The target is a nuclear transport factor 2 family protein from Alphaproteobacteria.

Target sequence: MVLERWHNFVKTKDASILDSLISEDAVFYSPVVHTPQRGDKITKTYLKAAAEVLFGNSFKYINEIHKDNHAICEFECKLDNIYINGIDIISWDNNKIITFKVMVRPLKGMLLLKDKMASILVNK

Starting minibinder: GFDDLSYEEQEAIYEKADERIQEEVDEAKENGELKDEKDETRYKVFLVYYYFGMDPDKLLELLQ

A model of the two together, with the target as the first chain:
Amino acid sequence: MVLERWHNFVKTKDASILDSLISEDAVFYSPVVHTPQRGDKITKTYLKAAAEVLFGNSFKYINEIHKDNHAICEFECKLDNIYINGIDIISWDNNKIITFKVMVRPLKGMLLLKDKMASILVNK
Amino acid sequence: GFDDLSYEEQEAIYEKADERIQEEVDEAKENGELKDEKDETRYKVFLVYYYFGMDPDKLLELLQ
Repeated sequence: MVLERWHNFVKTKDASILDSLISEDAVFYSPVVHTPQRGDKITKTYLKAAAEVLFGNSFKYINEIHKDNHAICEFECKLDNIYINGIDIISWDNNKIITFKVMVRPLKGMLLLKDKMASILVNK
Repeated sequence: GFDDLSYEEQEAIYEKADERIQEEVDEAKENGELKDEKDETRYKVFLVYYYFGMDPDKLLELLQ
């Protein structure tokens, strides 16, 4: 199922999982960038970077609610000893993710996440 | 400044940023500066972070 494959990507960071999991028409909603980011390639770029930044030893999903083709997955982690709490709002169709929205708190954690993502995505 | 703009005016500035980003990607492609789709995506993400990572007052000034 889609959520199981997503959790497998979170556990392994295996980018090949994303190749079959992300719809060509996927839309990524960043906690930082105002406008929706459309397309599978840009969505995968964001998700691979997020895996590098967030999916370390401290990352865990602490609550999950799902119905039909939608899930809300609440997570916690620490990044440079700074607490980050957020949610991934995921929807899918035909066994592929079509929307992925991330919301993050507190402000200090969000700002650190922004900086870490930028260092991967903007440099080279 | 940007915070003095209405919601609709702020959204228009962000839409203009998206348009500018796509124009810069298209121009780089036309000039032969992008090797493939992977390079195009990477450049687009760079521009997204450049435009949306700056101070909103600076963004407003840049896009006027």

All structures and effects on binding described here are a prediction model's plausible guesses, and none was measured.

## Variant 1: D18E/V48M/D57E

On the binder, Asp18 in helix 1 hydrogen-bonded to target Thr35, Val48 in helix 2 rested on target Val33 and Gln37, and Asp57 in helix 3 had no consistent partner. The variant was predicted to bind more tightly and became the running best. Glu18 kept the old bond and added one to target Gln37, Met48 kept valine's partners, and Glu57 stayed unengaged. Glutamate's longer reach may have helped, but the substitutions' effects could not be separated.

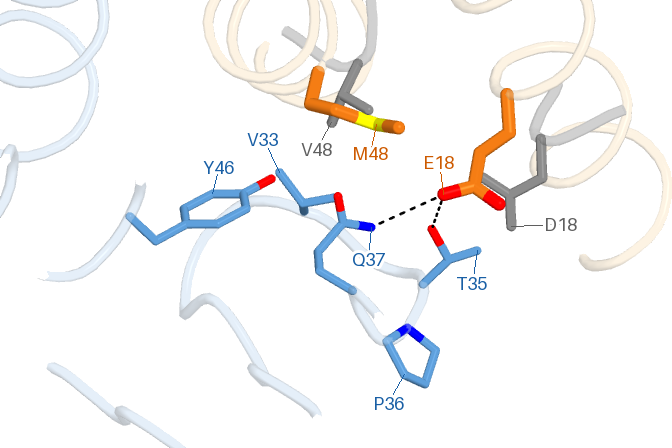
V48M and D18E near target Val33, Thr35 and Gln37, with old side chains gray, new ones orange and target residues blue. Dashes in these pictures mark polar contacts in a single prediction; the text follows the consensus of the predictions, so the two can differ.

## Variant 2: Y14N/K44F/G53Y

Binder Tyr14 in helix 1 lay against target His34, while in helix 2, Lys44 met target Ile42 and Gly53 grazed target Val32 and Lys114. Predicted binding was far weaker, with no reliable placement of the binder. Losing the ring at 14 or adding bulk at 44 or 53 could each have been responsible.

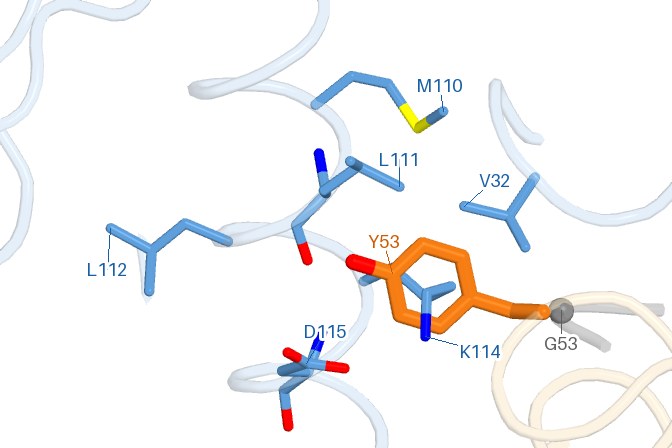
G53Y overlaid on the earlier pose, near target Val32, Met110 and Lys114.

## Variant 3: F52Y

Phe52, late in binder helix 2, sat against the target loop at Val33 and His34. With tyrosine there, the binder was predicted to bind much more weakly, and its position became uncertain. The added hydroxyl may have found neither room nor a hydrogen-bond partner.

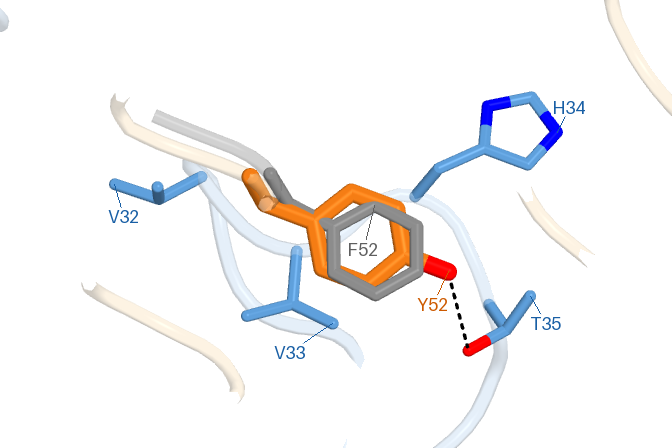
F52Y beside target Val32, Val33, His34 and Thr35.

## Variant 4: Y14H/E18S/R42L

Binder Tyr14 and Glu18 engaged target His34, Thr35 and Gln37, while Arg42 in helix 2 hydrogen-bonded to the target backbone at Ile120 and Asn123. This combination was expected to bind far more weakly and gave no trustworthy complex. Leucine's side chain cannot donate hydrogen bonds and serine is short, so polar links were plausibly lost from both helices.

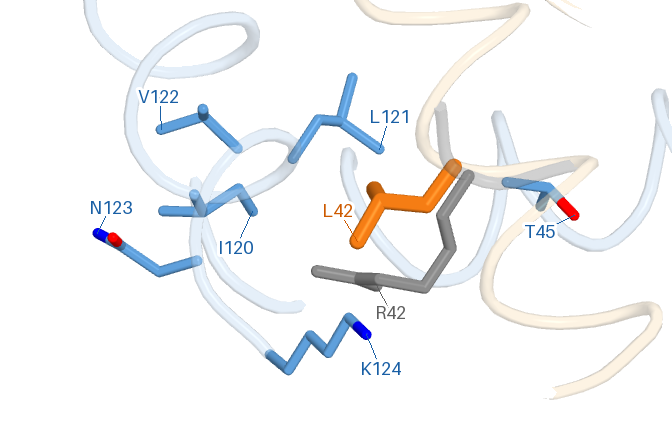
R42L overlaid on the earlier pose, near target Ile120, Leu121 and Asn123.

## Variant 5: D39S

Asp39 in binder helix 2 formed a salt bridge with target Lys124. Predicted binding was essentially unchanged, and the substitution was not kept. Ser39 only brushed the lysine, but binder Leu34 and Tyr43 now contacted it, perhaps compensating for the lost bridge.

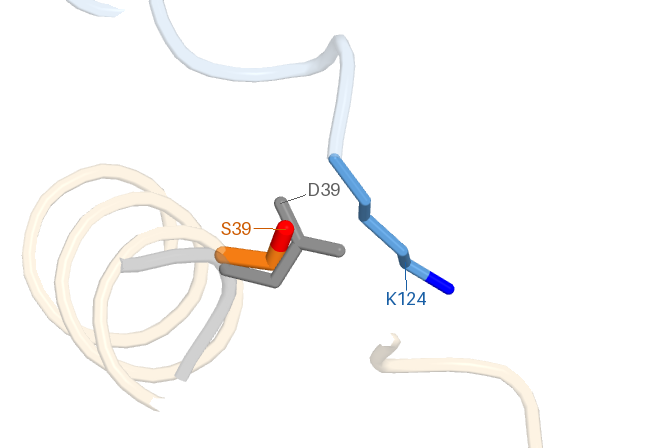
D39S beside target Lys124.

## Variant 6: E18M/R42E/F52V

Binder Glu18 bonded to target Thr35 and Gln37, Arg42 to the target backbone, and Phe52 covered target Val33 and His34. The variant was predicted to bind much more weakly, with no dependable arrangement. Glutamate suits backbone carbonyls poorly, methionine lacks a carboxylate and valine covers less surface than a ring, so any of the substitutions could have contributed.

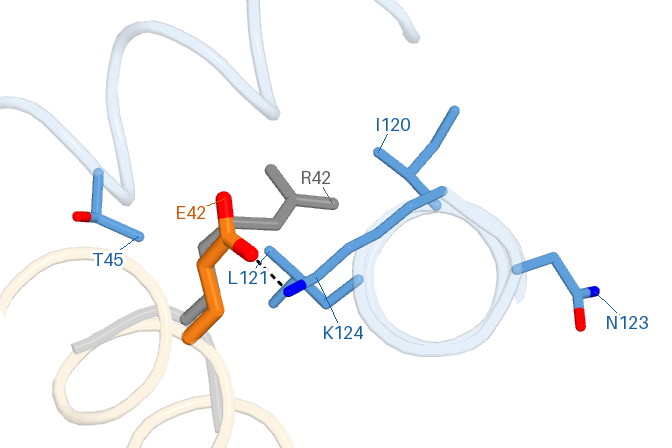
R42E near target Ile120, Leu121, Asn123 and Lys124.

## Variant 7: Y49V

Tyr49 in binder helix 2 lay among target Val32, Val33, Tyr46, Lys114 and Met117 and hydrogen-bonded to target Ser30. Valine weakened predicted binding sharply and left the binder's placement unresolved. It was probably too short to fill this largely nonpolar site, and its branching is also unfavorable in helices.

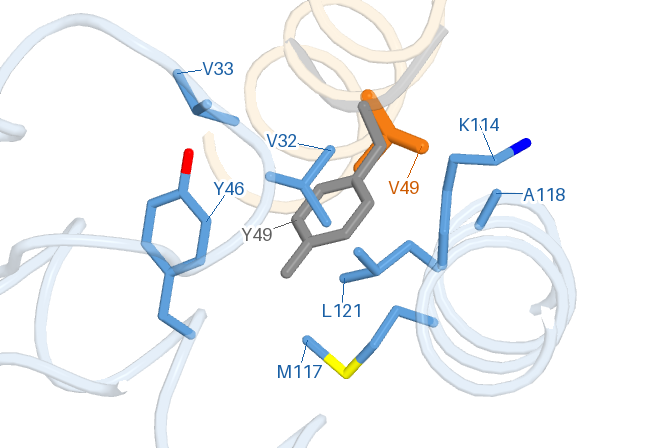
Y49V overlaid on the earlier pose, among target Val32, Tyr46 and Met117.

## Variant 8: Y49L

The same binder tyrosine, with its nonpolar contacts and its bond to target Ser30, was changed to leucine. This variant was predicted to bind more tightly and became the running best. Leu49 nestled against target Val32, Lys114, Met117 and Ala118. The hydrogen bond was apparently dispensable, provided the side chain was hydrophobic and reached further than valine.

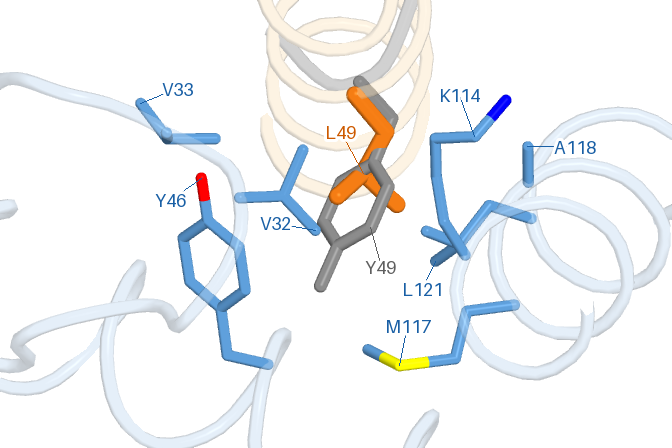
Y49L among target Val32, Lys114, Met117 and Ala118.

## Variant 9: E37H

Glu37, early in binder helix 2, made a salt bridge with target Lys41. The histidine variant was predicted to bind far more weakly and could not be placed with confidence. A mostly neutral imidazole would be a poor replacement for a carboxylate beside lysine.

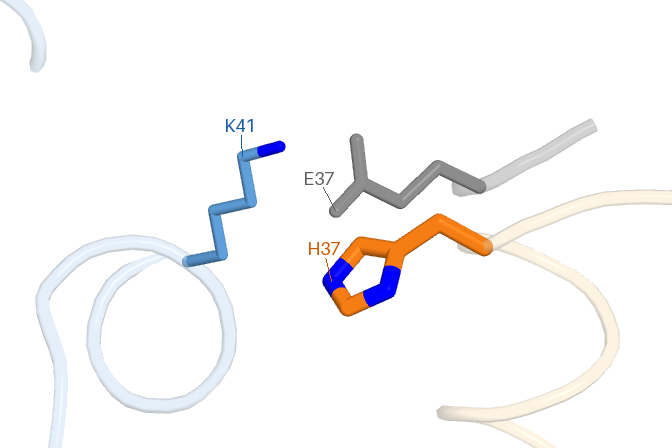
E37H beside target Lys41.

## Variant 10: G53Y

Binder Gly53, in glancing contact with target Val32 and Lys114, was now substituted alone. Much weaker binding was predicted, without a credible complex. There was probably no room for a ring, and this substitution may have sufficed to sink variant 2.

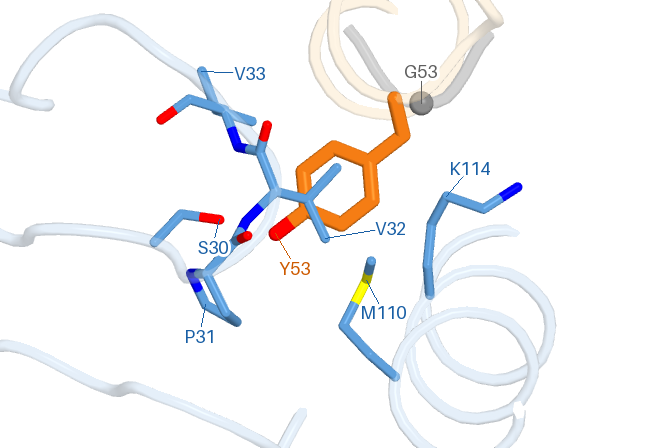
G53Y overlaid on the earlier pose, near target Pro31, Val32 and Lys114.

## Variant 11: E11S/E18S/F46L

In binder helix 1, Glu11 and Glu18 hydrogen-bonded to target His34 and Thr35 respectively, while Phe46 in helix 2 leaned on target Ala118 and Val122. The variant was expected to bind far more weakly, and its docking was uncertain. The serines likely fell short of the target loop, although losing the ring could also have mattered.

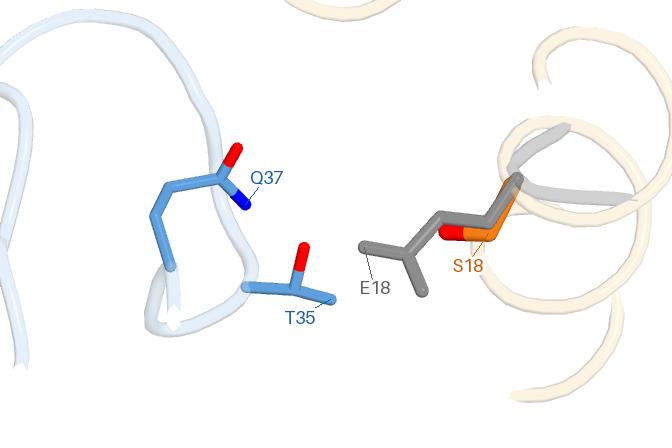
E18S overlaid on the earlier pose, near target Thr35 and Gln37.

## Variant 12: K38D

Lys38 in binder helix 2 had no lasting contact with the target. With aspartate, the design was predicted to bind more tightly and took over as the running best. Asp38 only skimmed target Lys48, so direct contacts explained little. Reversing the charge near target Lys41 and Lys48 may have turned repulsion into attraction.

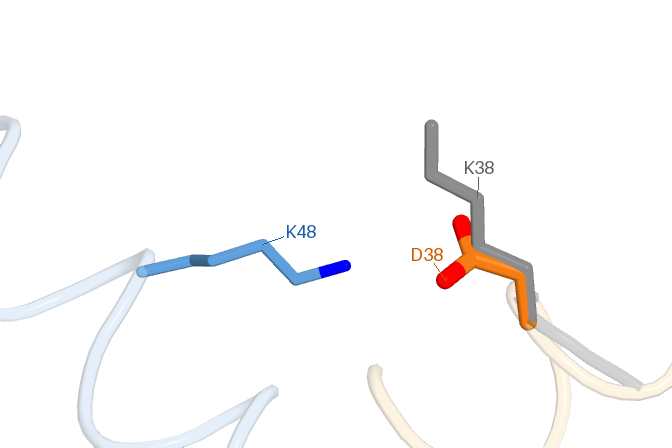
K38D near target Lys48.

## Variant 13: R42T

Binder Arg42 now bonded to the backbone of target Ile120 and lay along target Leu121 and Lys124. The threonine variant was predicted to bind more weakly. Of those partners it retained only Leu121, presumably lacking arginine's reach.

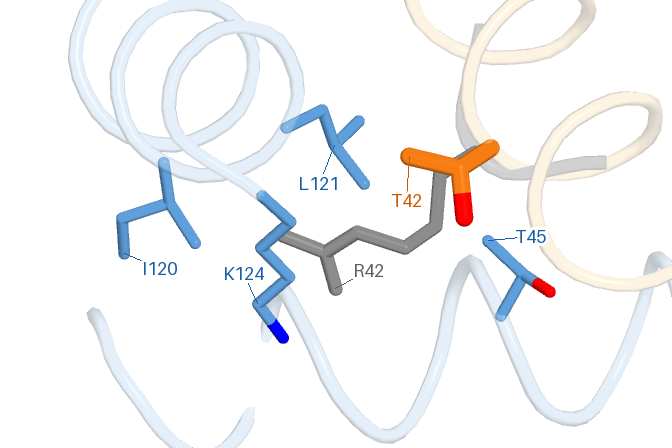
R42T near target Ile120, Leu121 and Lys124.

## Variant 14: F46S

Binder Phe46 covered Ala118 and Val122 on the target's last helix. Predicted binding weakened with serine, which made only faint contact with those residues and target Leu121. A small polar side chain probably left this hydrophobic patch poorly covered.

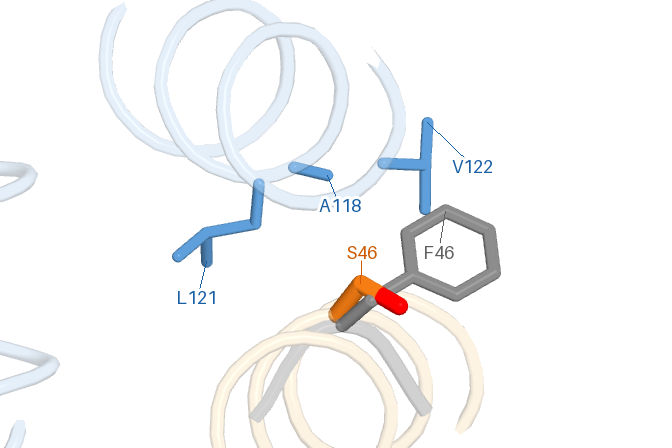
F46S facing target Ala118, Leu121 and Val122.

## Variant 15: T41I/V45A/F52N

In binder helix 2, Thr41 and Val45 both touched target Ile42 and Thr45, with Val45 also reaching target Tyr46 and Leu121, while Phe52 met target Val33 and His34. The combination was predicted to bind much more weakly. Ile41 added contact with target Lys41, and Asn52 hydrogen-bonded to target His34 and Thr35. However, Ala45 lost target Ile42 and Thr45, and binder Glu18 released target Thr35. The new bonds seemingly could not repay the losses, though no single substitution could be blamed.

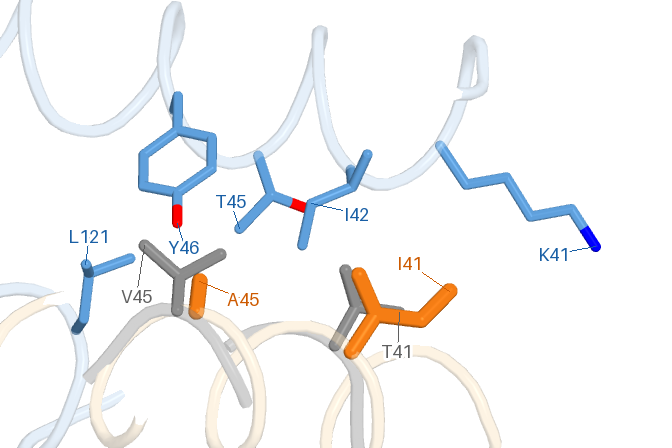
V45A and T41I near target Lys41, Ile42, Thr45 and Tyr46.

## Variant 16: L49E

Binder Leu49 sat among target Val32, Lys114, Met117 and Ala118. Glutamate made predicted binding far weaker. It hydrogen-bonded to target Ser30 but kept only Val32 of leucine's partners, suggesting that this site accommodated a charge poorly.

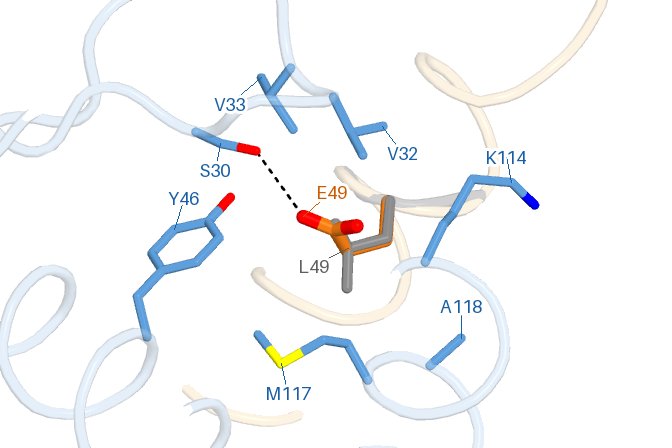
L49E near target Ser30, Val32, Lys114 and Met117.

## The overall best and the target's preferences

Variant 12 was the best overall, carrying D18E/K38D/V48M/Y49L/D57E. It was predicted to bind far more tightly than the start, with a confidently modelled interface.

Final sequence: GFDDLSYEEQEAIYEKAEERIQEEVDEAKENGELKDEDDETRYKVFLMLYYFGMDPEKLLELLQ

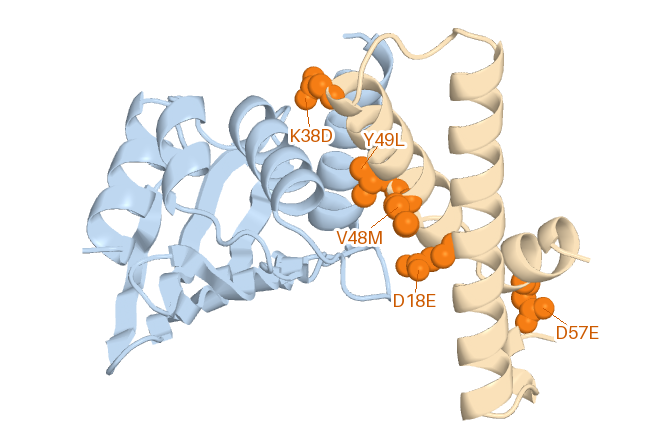
The final complex, with the target pale blue, the binder pale orange and side chains that differ from the start as orange spheres.

The predictions favored a hydrophobic face on binder helix 2, formed by Val45, Phe46, Met48, Leu49 and Phe52. Single substitutions supported leucine at 49 over tyrosine, valine or glutamate, and phenylalanine over serine at 46 and over tyrosine at 52.

Around that face, they favored acidic residues at binder positions 37 and 38, near target Lys41 and Lys48, and arginine at 42 to reach the target backbone. Binder Glu11, Tyr14 and Glu18 held the target loop at His34 and Thr35, although these positions, like 45 and 48, were changed only in combinations. The changes to avoid, by these predictions, were bulk at 53, a hydroxyl on the ring at 52, a short or charged residue at 49, loss of the acid at 37, and shortening at 42 or 46.